Side-chain chemistry at a binding site on a Nocardia regulator

A surface that mixes hydrophobic and charged groups poses a double problem: a binder must cover the former without denying the latter the polar partners that water supplies. The site considered here, on a winged helix-turn-helix transcriptional regulator from Nocardia, combines aromatic rings, hydroxyls, exposed backbone and several arginines. Every structure and binding effect described below is predicted by computation, not measured.

The target sequence is: MPRRNYDHFCSVSRALDVVGDRWSLLVVRELSSGPRRYSDLFADLPGISTDMLATRLRDLEQDGILIRRRVGPRAATTVYELTESGAALRPVLEALSDWGTPRLGTRRATDAVRAHWFALPLGHAVARQLPQGSATVHIGDAVFHYVIDHDTITHHDGPATDPDREFHLQLDEAIEVALGAPLTAAQAER

The starting binder, a 63-residue miniprotein, is: MKEVLRILKERGYLHVEEPGALILIREMEEEGASAEEIVRYFEKVAKDNPAQIRFLKEEKLAQ

Initially, the binder's second helix lies against target Y38, S39 and F42, with E27 and E31 forming salt bridges to target R37. Binder V45 and I53 also meet target F42, while Q52 reaches the adjoining loop. Each design applies substitutions to the running best and is compared with it. Substitutions always refer to the binder, and the residues they touch belong to the target.

The first design, V45T, alters a valine in the third helix that rests on target F42. It is predicted to boost binding and becomes the running best. The threonine, similar in shape but more polar, only grazes F42. Elsewhere, binder A51 gains contact with target G47 and E27 loses its salt bridge. These contacts do not clearly explain the gain.

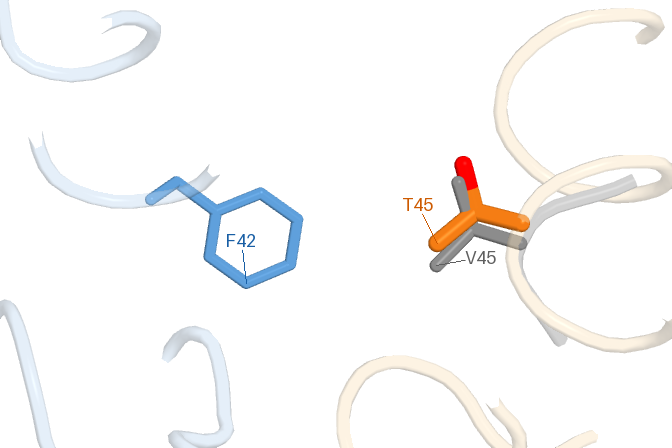
V45T beside target F42, with the old side chain gray, the new one orange and target residues blue. These views use one predicted model apiece and draw its polar contacts as dashes; only those that persist from model to model count as bonds in the text.

Next comes Y41F+T45V+F55Y. Binder Y41 and T45 lie at the fringe of target F42, and F55 has no lasting contact. The predicted effect is positive, and all three are carried forward. In a shifted pose, F41 lies against target S39, F42 and A43, the restored valine meets F42 and A43, and Y55 touches F42 and S49 while hydrogen bonding to T50. The backbone at binder G20 and A21 also bonds to target D51 and T50, respectively. Better hydrophobic coverage with added polar anchoring plausibly helps, though no single substitution can be credited.

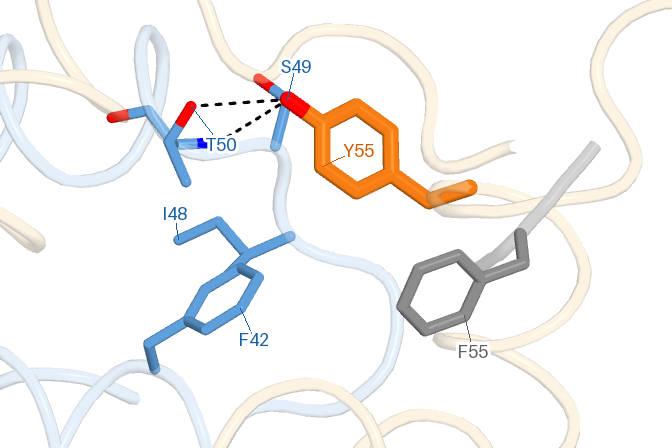
F55Y with target F42, I48, S49 and T50, the old binder overlaid on the new pose.

In P19R+E30D+F41Y, the original proline brushes target D51, E30 forms a salt bridge with R70, and F41 covers S39, F42 and A43. This design scores below the running best. The pose moves: R19 sits near the like charge of target R58, the shorter D30 loses the bridge, and Y41 makes only slight contact with F42. Repulsion, insufficient reach and poorer packing may all contribute.

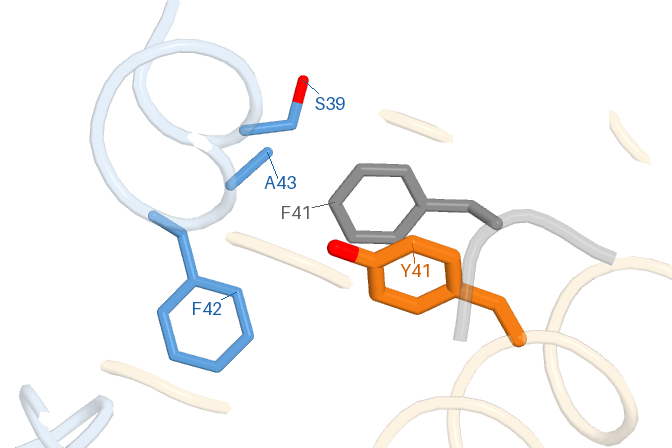
F41Y with target S39, F42 and A43.

E31A removes a glutamate that pairs with target R37 and hydrogen bonds to T77. It is predicted to diminish binding sharply, and no reliable pose emerges. Alanine offers neither charge nor a side-chain acceptor, so this isolated substitution suggests that the glutamate is an important anchor.

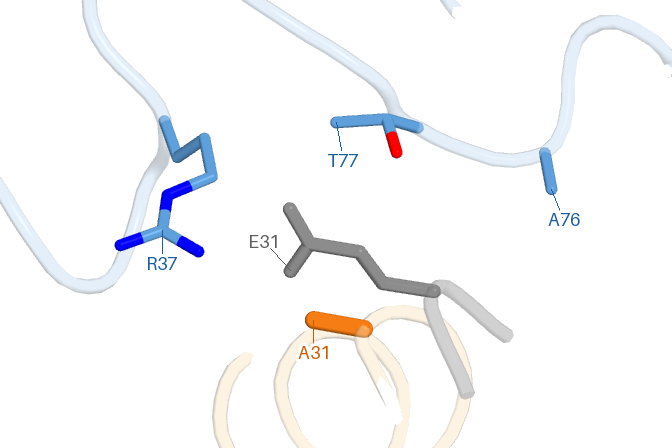
E31A with target R37, A76 and T77.

A35P+A51F+I53F changes two positions currently without stable contacts, along with A51, which skims target P46 and G47. The combination is predicted to be advantageous and becomes the running best. P35 still makes no steady contact, but F51 reaches target T110 and F53 lies on F42 and P46. Binder Q52 and Y55 now hydrogen bond to the backbone of target T110 and I48, giving up earlier backbone bonds. The rings probably extend the buried surface, with phenylalanine well suited to aromatic and proline neighbors.

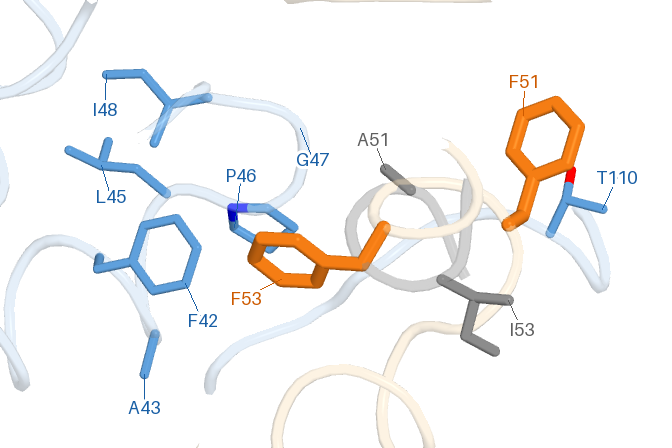
I53F and A51F with target F42, A43, L45, P46, G47, I48 and T110.

H15Y+E17D+A21M involves two loop residues with no persistent target contact and an alanine that touches target T50 and bonds to it through the backbone. The set is predicted to be tolerated, scoring about level, and is not adopted. M21 keeps both interactions, while Y15 and D17 acquire none. Around target F42, binder F42 and V45 take over from L24 and F41, possibly an even exchange.

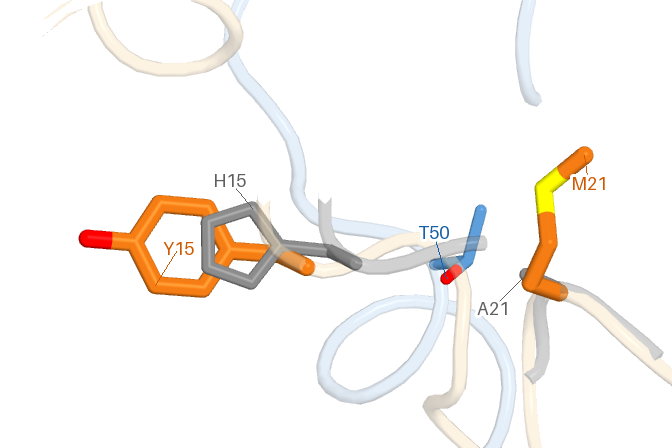
A21M and H15Y with target T50.

The next design is E18K+P19V+E31P+Q52M. Beforehand, E18 sits against the like-charged target D51, P19 grazes it, E31 holds R37 and T77, and Q52 touches P46 and bonds to the T110 backbone. The predicted effect is strongly negative, with no dependable placement of the binder. Proline removes the anchoring carboxylate and may distort the helix, while methionine cannot replace glutamine's hydrogen bonding. Any benefit of a positive charge near D51 cannot be judged.

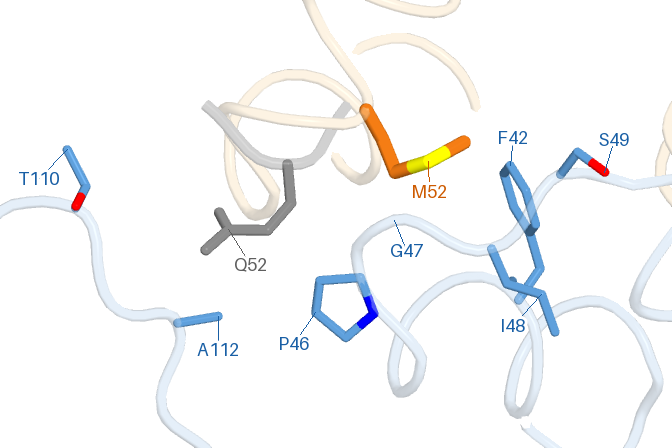
Q52M overlaid on the earlier pose, with target F42, P46, G47, I48, S49, T110 and A112.

E18Q+G20A+E30Y+A62Q changes the acid beside target D51, the glycine whose backbone bonds to Y38 and D51, the partner of R70, and an alanine without steady contacts. It scores far below the running best. In the altered pose, A20 bonds to target T50 instead, Y30 engages R68 and T78, and neither glutamine finds a lasting partner. Binder I23 also leaves target Y38. The new contacts apparently fail to compensate for the lost salt bridge and rearranged helix contacts.

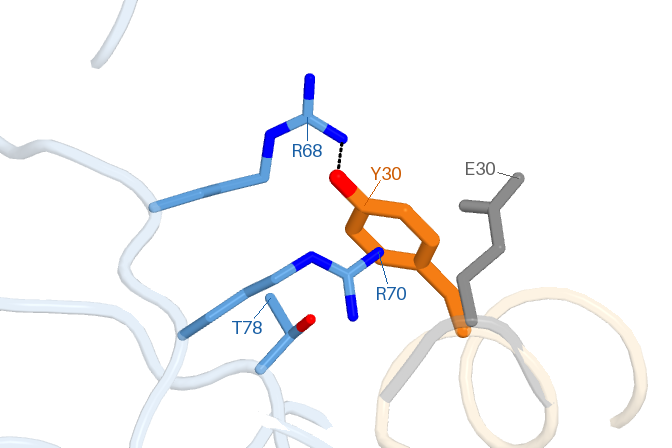
E30Y with target R68, R70 and T78, the old binder overlaid on the new pose.

In L24A+E27L+F53L, the outgoing leucine spans target Y38, S39 and F42, the glutamate touches T78 and hydrogen bonds to Y80, and the phenylalanine covers F42 and P46. The design is predicted to be severely damaging, and its pose cannot be assigned with confidence. Shrinking two hydrophobic side chains probably leaves gaps, while leucine at 27 cannot accept the tyrosine's hydrogen bond.

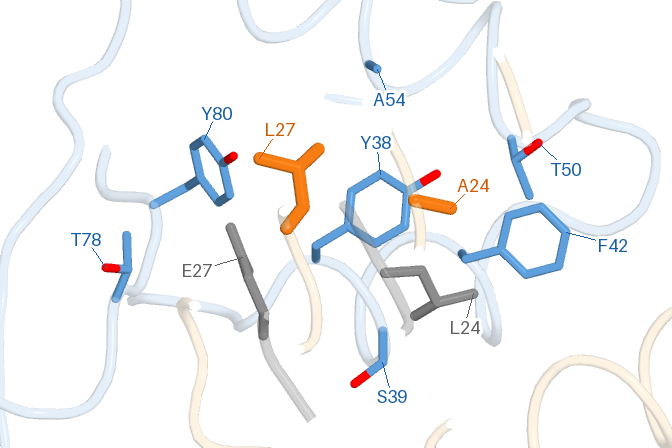
L24A and E27L with target Y38, S39, F42, T50, A54, T78 and Y80.

A21M is then tested alone, at the alanine against target T50. It is predicted to diminish binding. Methionine preserves the local contacts, but binder F41 loses target A43, N49 loses its hydrogen bond to R114, and F51 leaves T110, while Q52 and Y55 regain earlier backbone bonds. The cost may therefore come from adjustments elsewhere in this particular sequence.

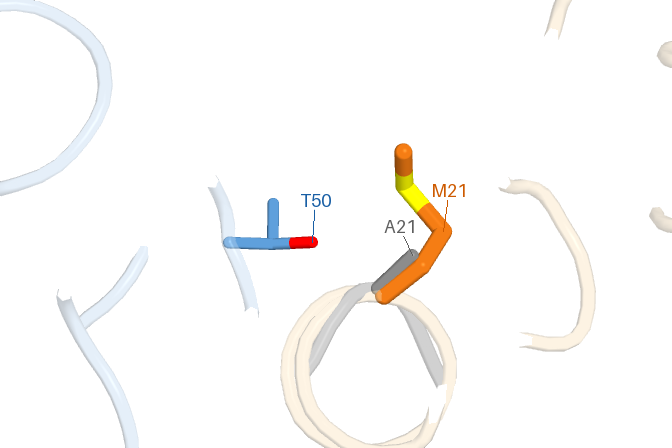
A21M with target T50.

H15Y, also alone, replaces a loop histidine with no regular target partner. The predicted effect is large and negative, and no trustworthy pose is found. Contacts do not explain this, especially as the same substitution was tolerated alongside E17D and A21M.

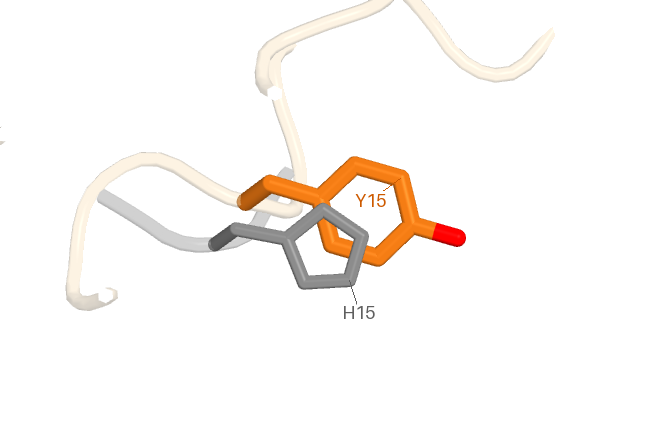
H15Y overlaid on the earlier pose, with no target residue near enough to draw.

E17D shortens another loop residue that lacks stable target contact. This design scores below the running best. D17 gains no partner, but the bonds from binder N49 to target R114 and from Q52 to T110 disappear, the glutamine turning to the G47 and I48 backbone. Any effect seems indirect. Thus three individually unfavorable substitutions are jointly neutral, showing that their predicted effects do not simply add.

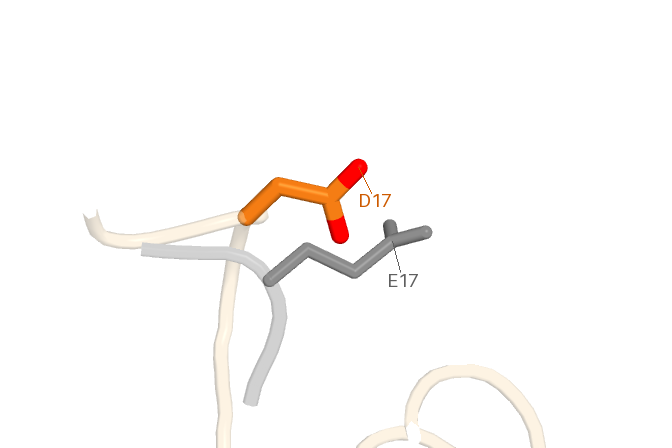
E17D, with no target residue near enough to draw.

L24F+E30A+E31Q alters the leucine on target Y38, S39 and F42 and the acids paired with R70 and R37. It is predicted to diminish binding greatly, leaving the pose unresolved. Glutamine can hydrogen bond but has no charge, so both salt bridges are forfeited. That could suffice, whether or not the ring fits at 24.

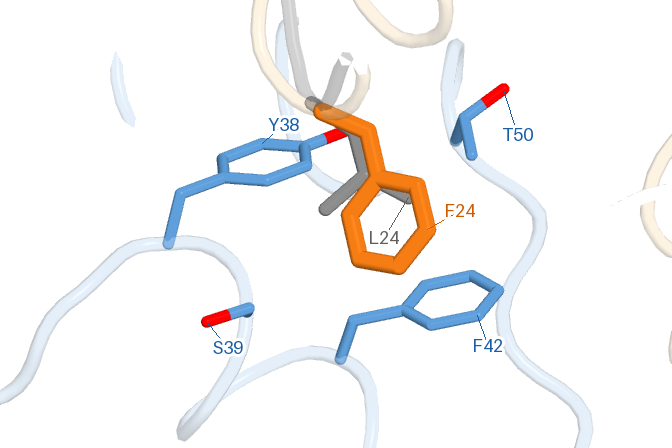
L24F with target Y38, S39, F42 and T50.

G20V+A21N+L24W replaces three residues of the second helix that together meet target Y38, S39, F42, T50 and D51. The score falls far below that of the running best, and no convincing complex is obtained. All three replacements are larger, and crowding may keep the helix backbone from its hydrogen-bond partners.

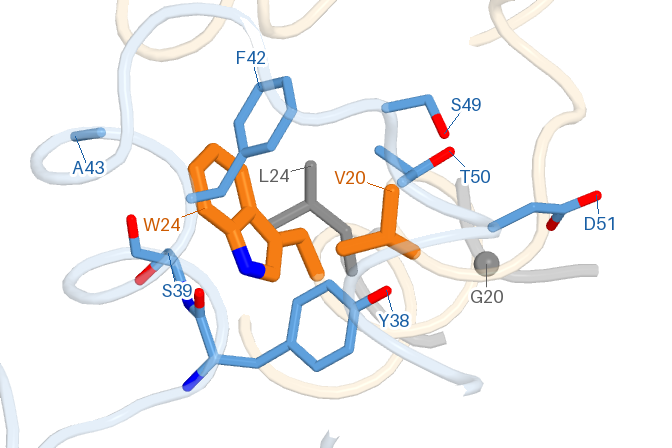
L24W and G20V overlaid on the earlier pose, with target Y38, S39, F42, A43, S49, T50 and D51.

In L14N+E17D+E18A+A21M, the first two positions have no steady contact, E18 lies against target D51, and A21 meets T50. This design is predicted to boost binding and becomes the running best. A18 only brushes D51, M21 retains the T50 interactions, and N14 and D17 remain unengaged. Binder F42 and V45 replace L24 and F41 on target F42, and N49 gains A112. Because E17D and A21M each score lower alone, relief of the acid-acid repulsion is an attractive explanation. However, L14N or combined effects may matter, and the earlier design containing E18Q shows that removing this charge guarantees nothing.

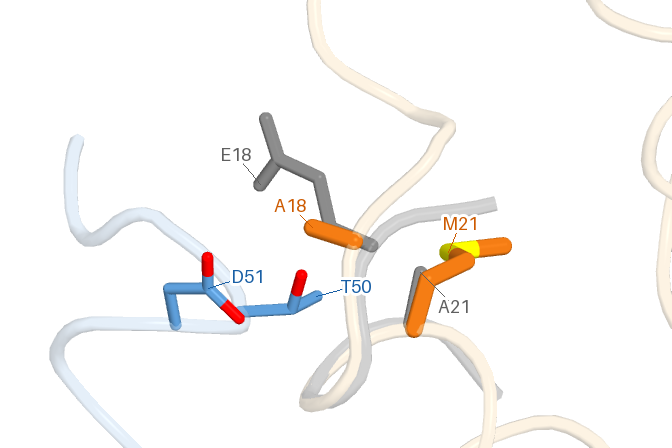
A21M and E18A with target T50 and D51.

G20E+I23E+N49S+F53Y acts on both ends of the interface. G20 bonds to target Y38 and D51, I23 rests on Y38, N49 touches P46 and A112 and bonds to R114, and F53 covers F42, P46 and G47. The set is predicted to be highly damaging, with no secure pose. The new acids would likely bring charge near D51 and the Y38 ring, and serine may be too short to reach R114.

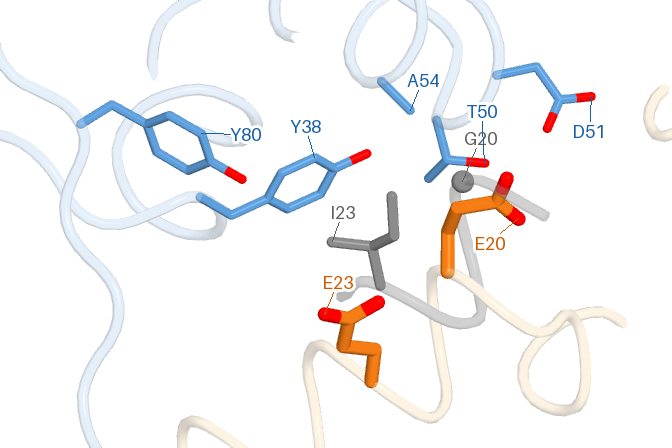
G20E and I23E with target Y38, T50, D51, A54 and Y80.

M21F+L24H+N49I replaces the methionine on target T50, the leucine on Y38 and S39, and the asparagine bonded to R114. Its predicted effect is markedly negative, and the binder's position is uncertain. Two rigid rings may fit poorly where aliphatic chains lay, and isoleucine's side chain cannot hydrogen bond to arginine.

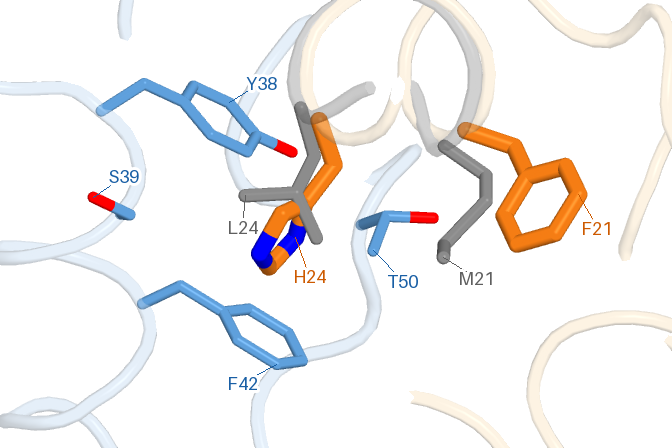
L24H and M21F with target Y38, S39, F42 and T50.

L24I+E27N+Q52M+Y55F changes that leucine, the glutamate bonded to target Y80, and the residues bonded to the T110 and I48 backbone. It scores well below the running best, without a credible pose. Although these exchanges look modest, they move a branch point, shorten one polar side chain and strip hydrogen-bonding groups from two others, losses that probably accumulate.

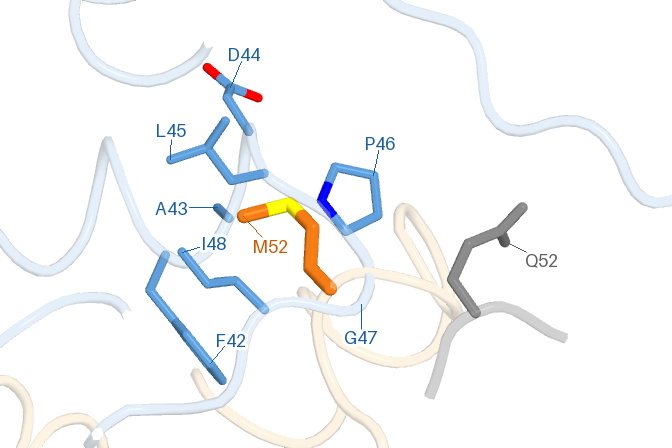
Q52M overlaid on the earlier pose, with target F42, A43, D44, L45, P46, G47 and I48.

The overall best design carries L14N+E17D+E18A+A21M+A35P+Y41F+A51F+I53F+F55Y, with valine restored at 45. It scores far above the start, and its interface is predicted with confidence.

Its sequence is: MKEVLRILKERGYNHVDAPGMLILIREMEEEGASPEEIVRFFEKVAKDNPFQFRYLKEEKLAQ

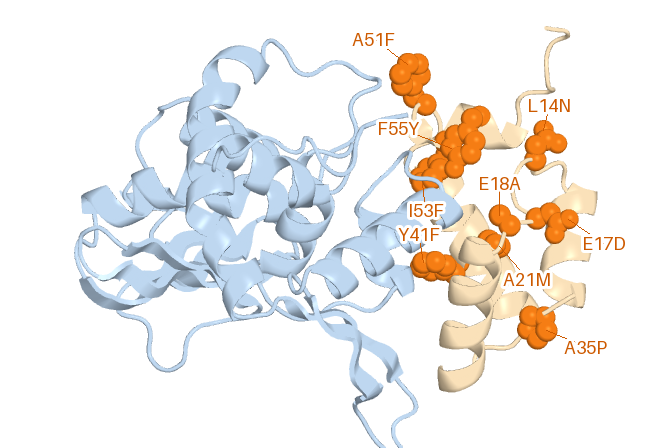
The final complex, with the target pale blue, the binder pale orange and side chains that differ from the start as orange spheres.

The predictions favor a binder that surrounds target F42, A43 and P46 with hydrophobic side chains, here F41, F42, V45 and F53, with F51 extending to target T110. The second helix appears to need glycine at 20, backbone hydrogen bonds at 20 and 21, and aliphatic I23 and L24 against target Y38. Binder E31, paired with target R37 and T77, has the most direct support, while E30 and E27 supply long acidic side chains for target R70 and Y80. Binder N49, Q52 and Y55 provide hydrogen bonds to target R114 and the backbone of T110 and I48.

The same predictions argue against shortening or neutralizing those glutamates, enlarging residue 20, replacing L24, removing the polar groups at 49, 52 and 55, or placing like charges near target D51 and R58. Most of these preferences rest on combined substitutions and remain inferences. Even loop positions without target contacts can change the predicted binding, so each substitution is best judged in the sequence that will carry it.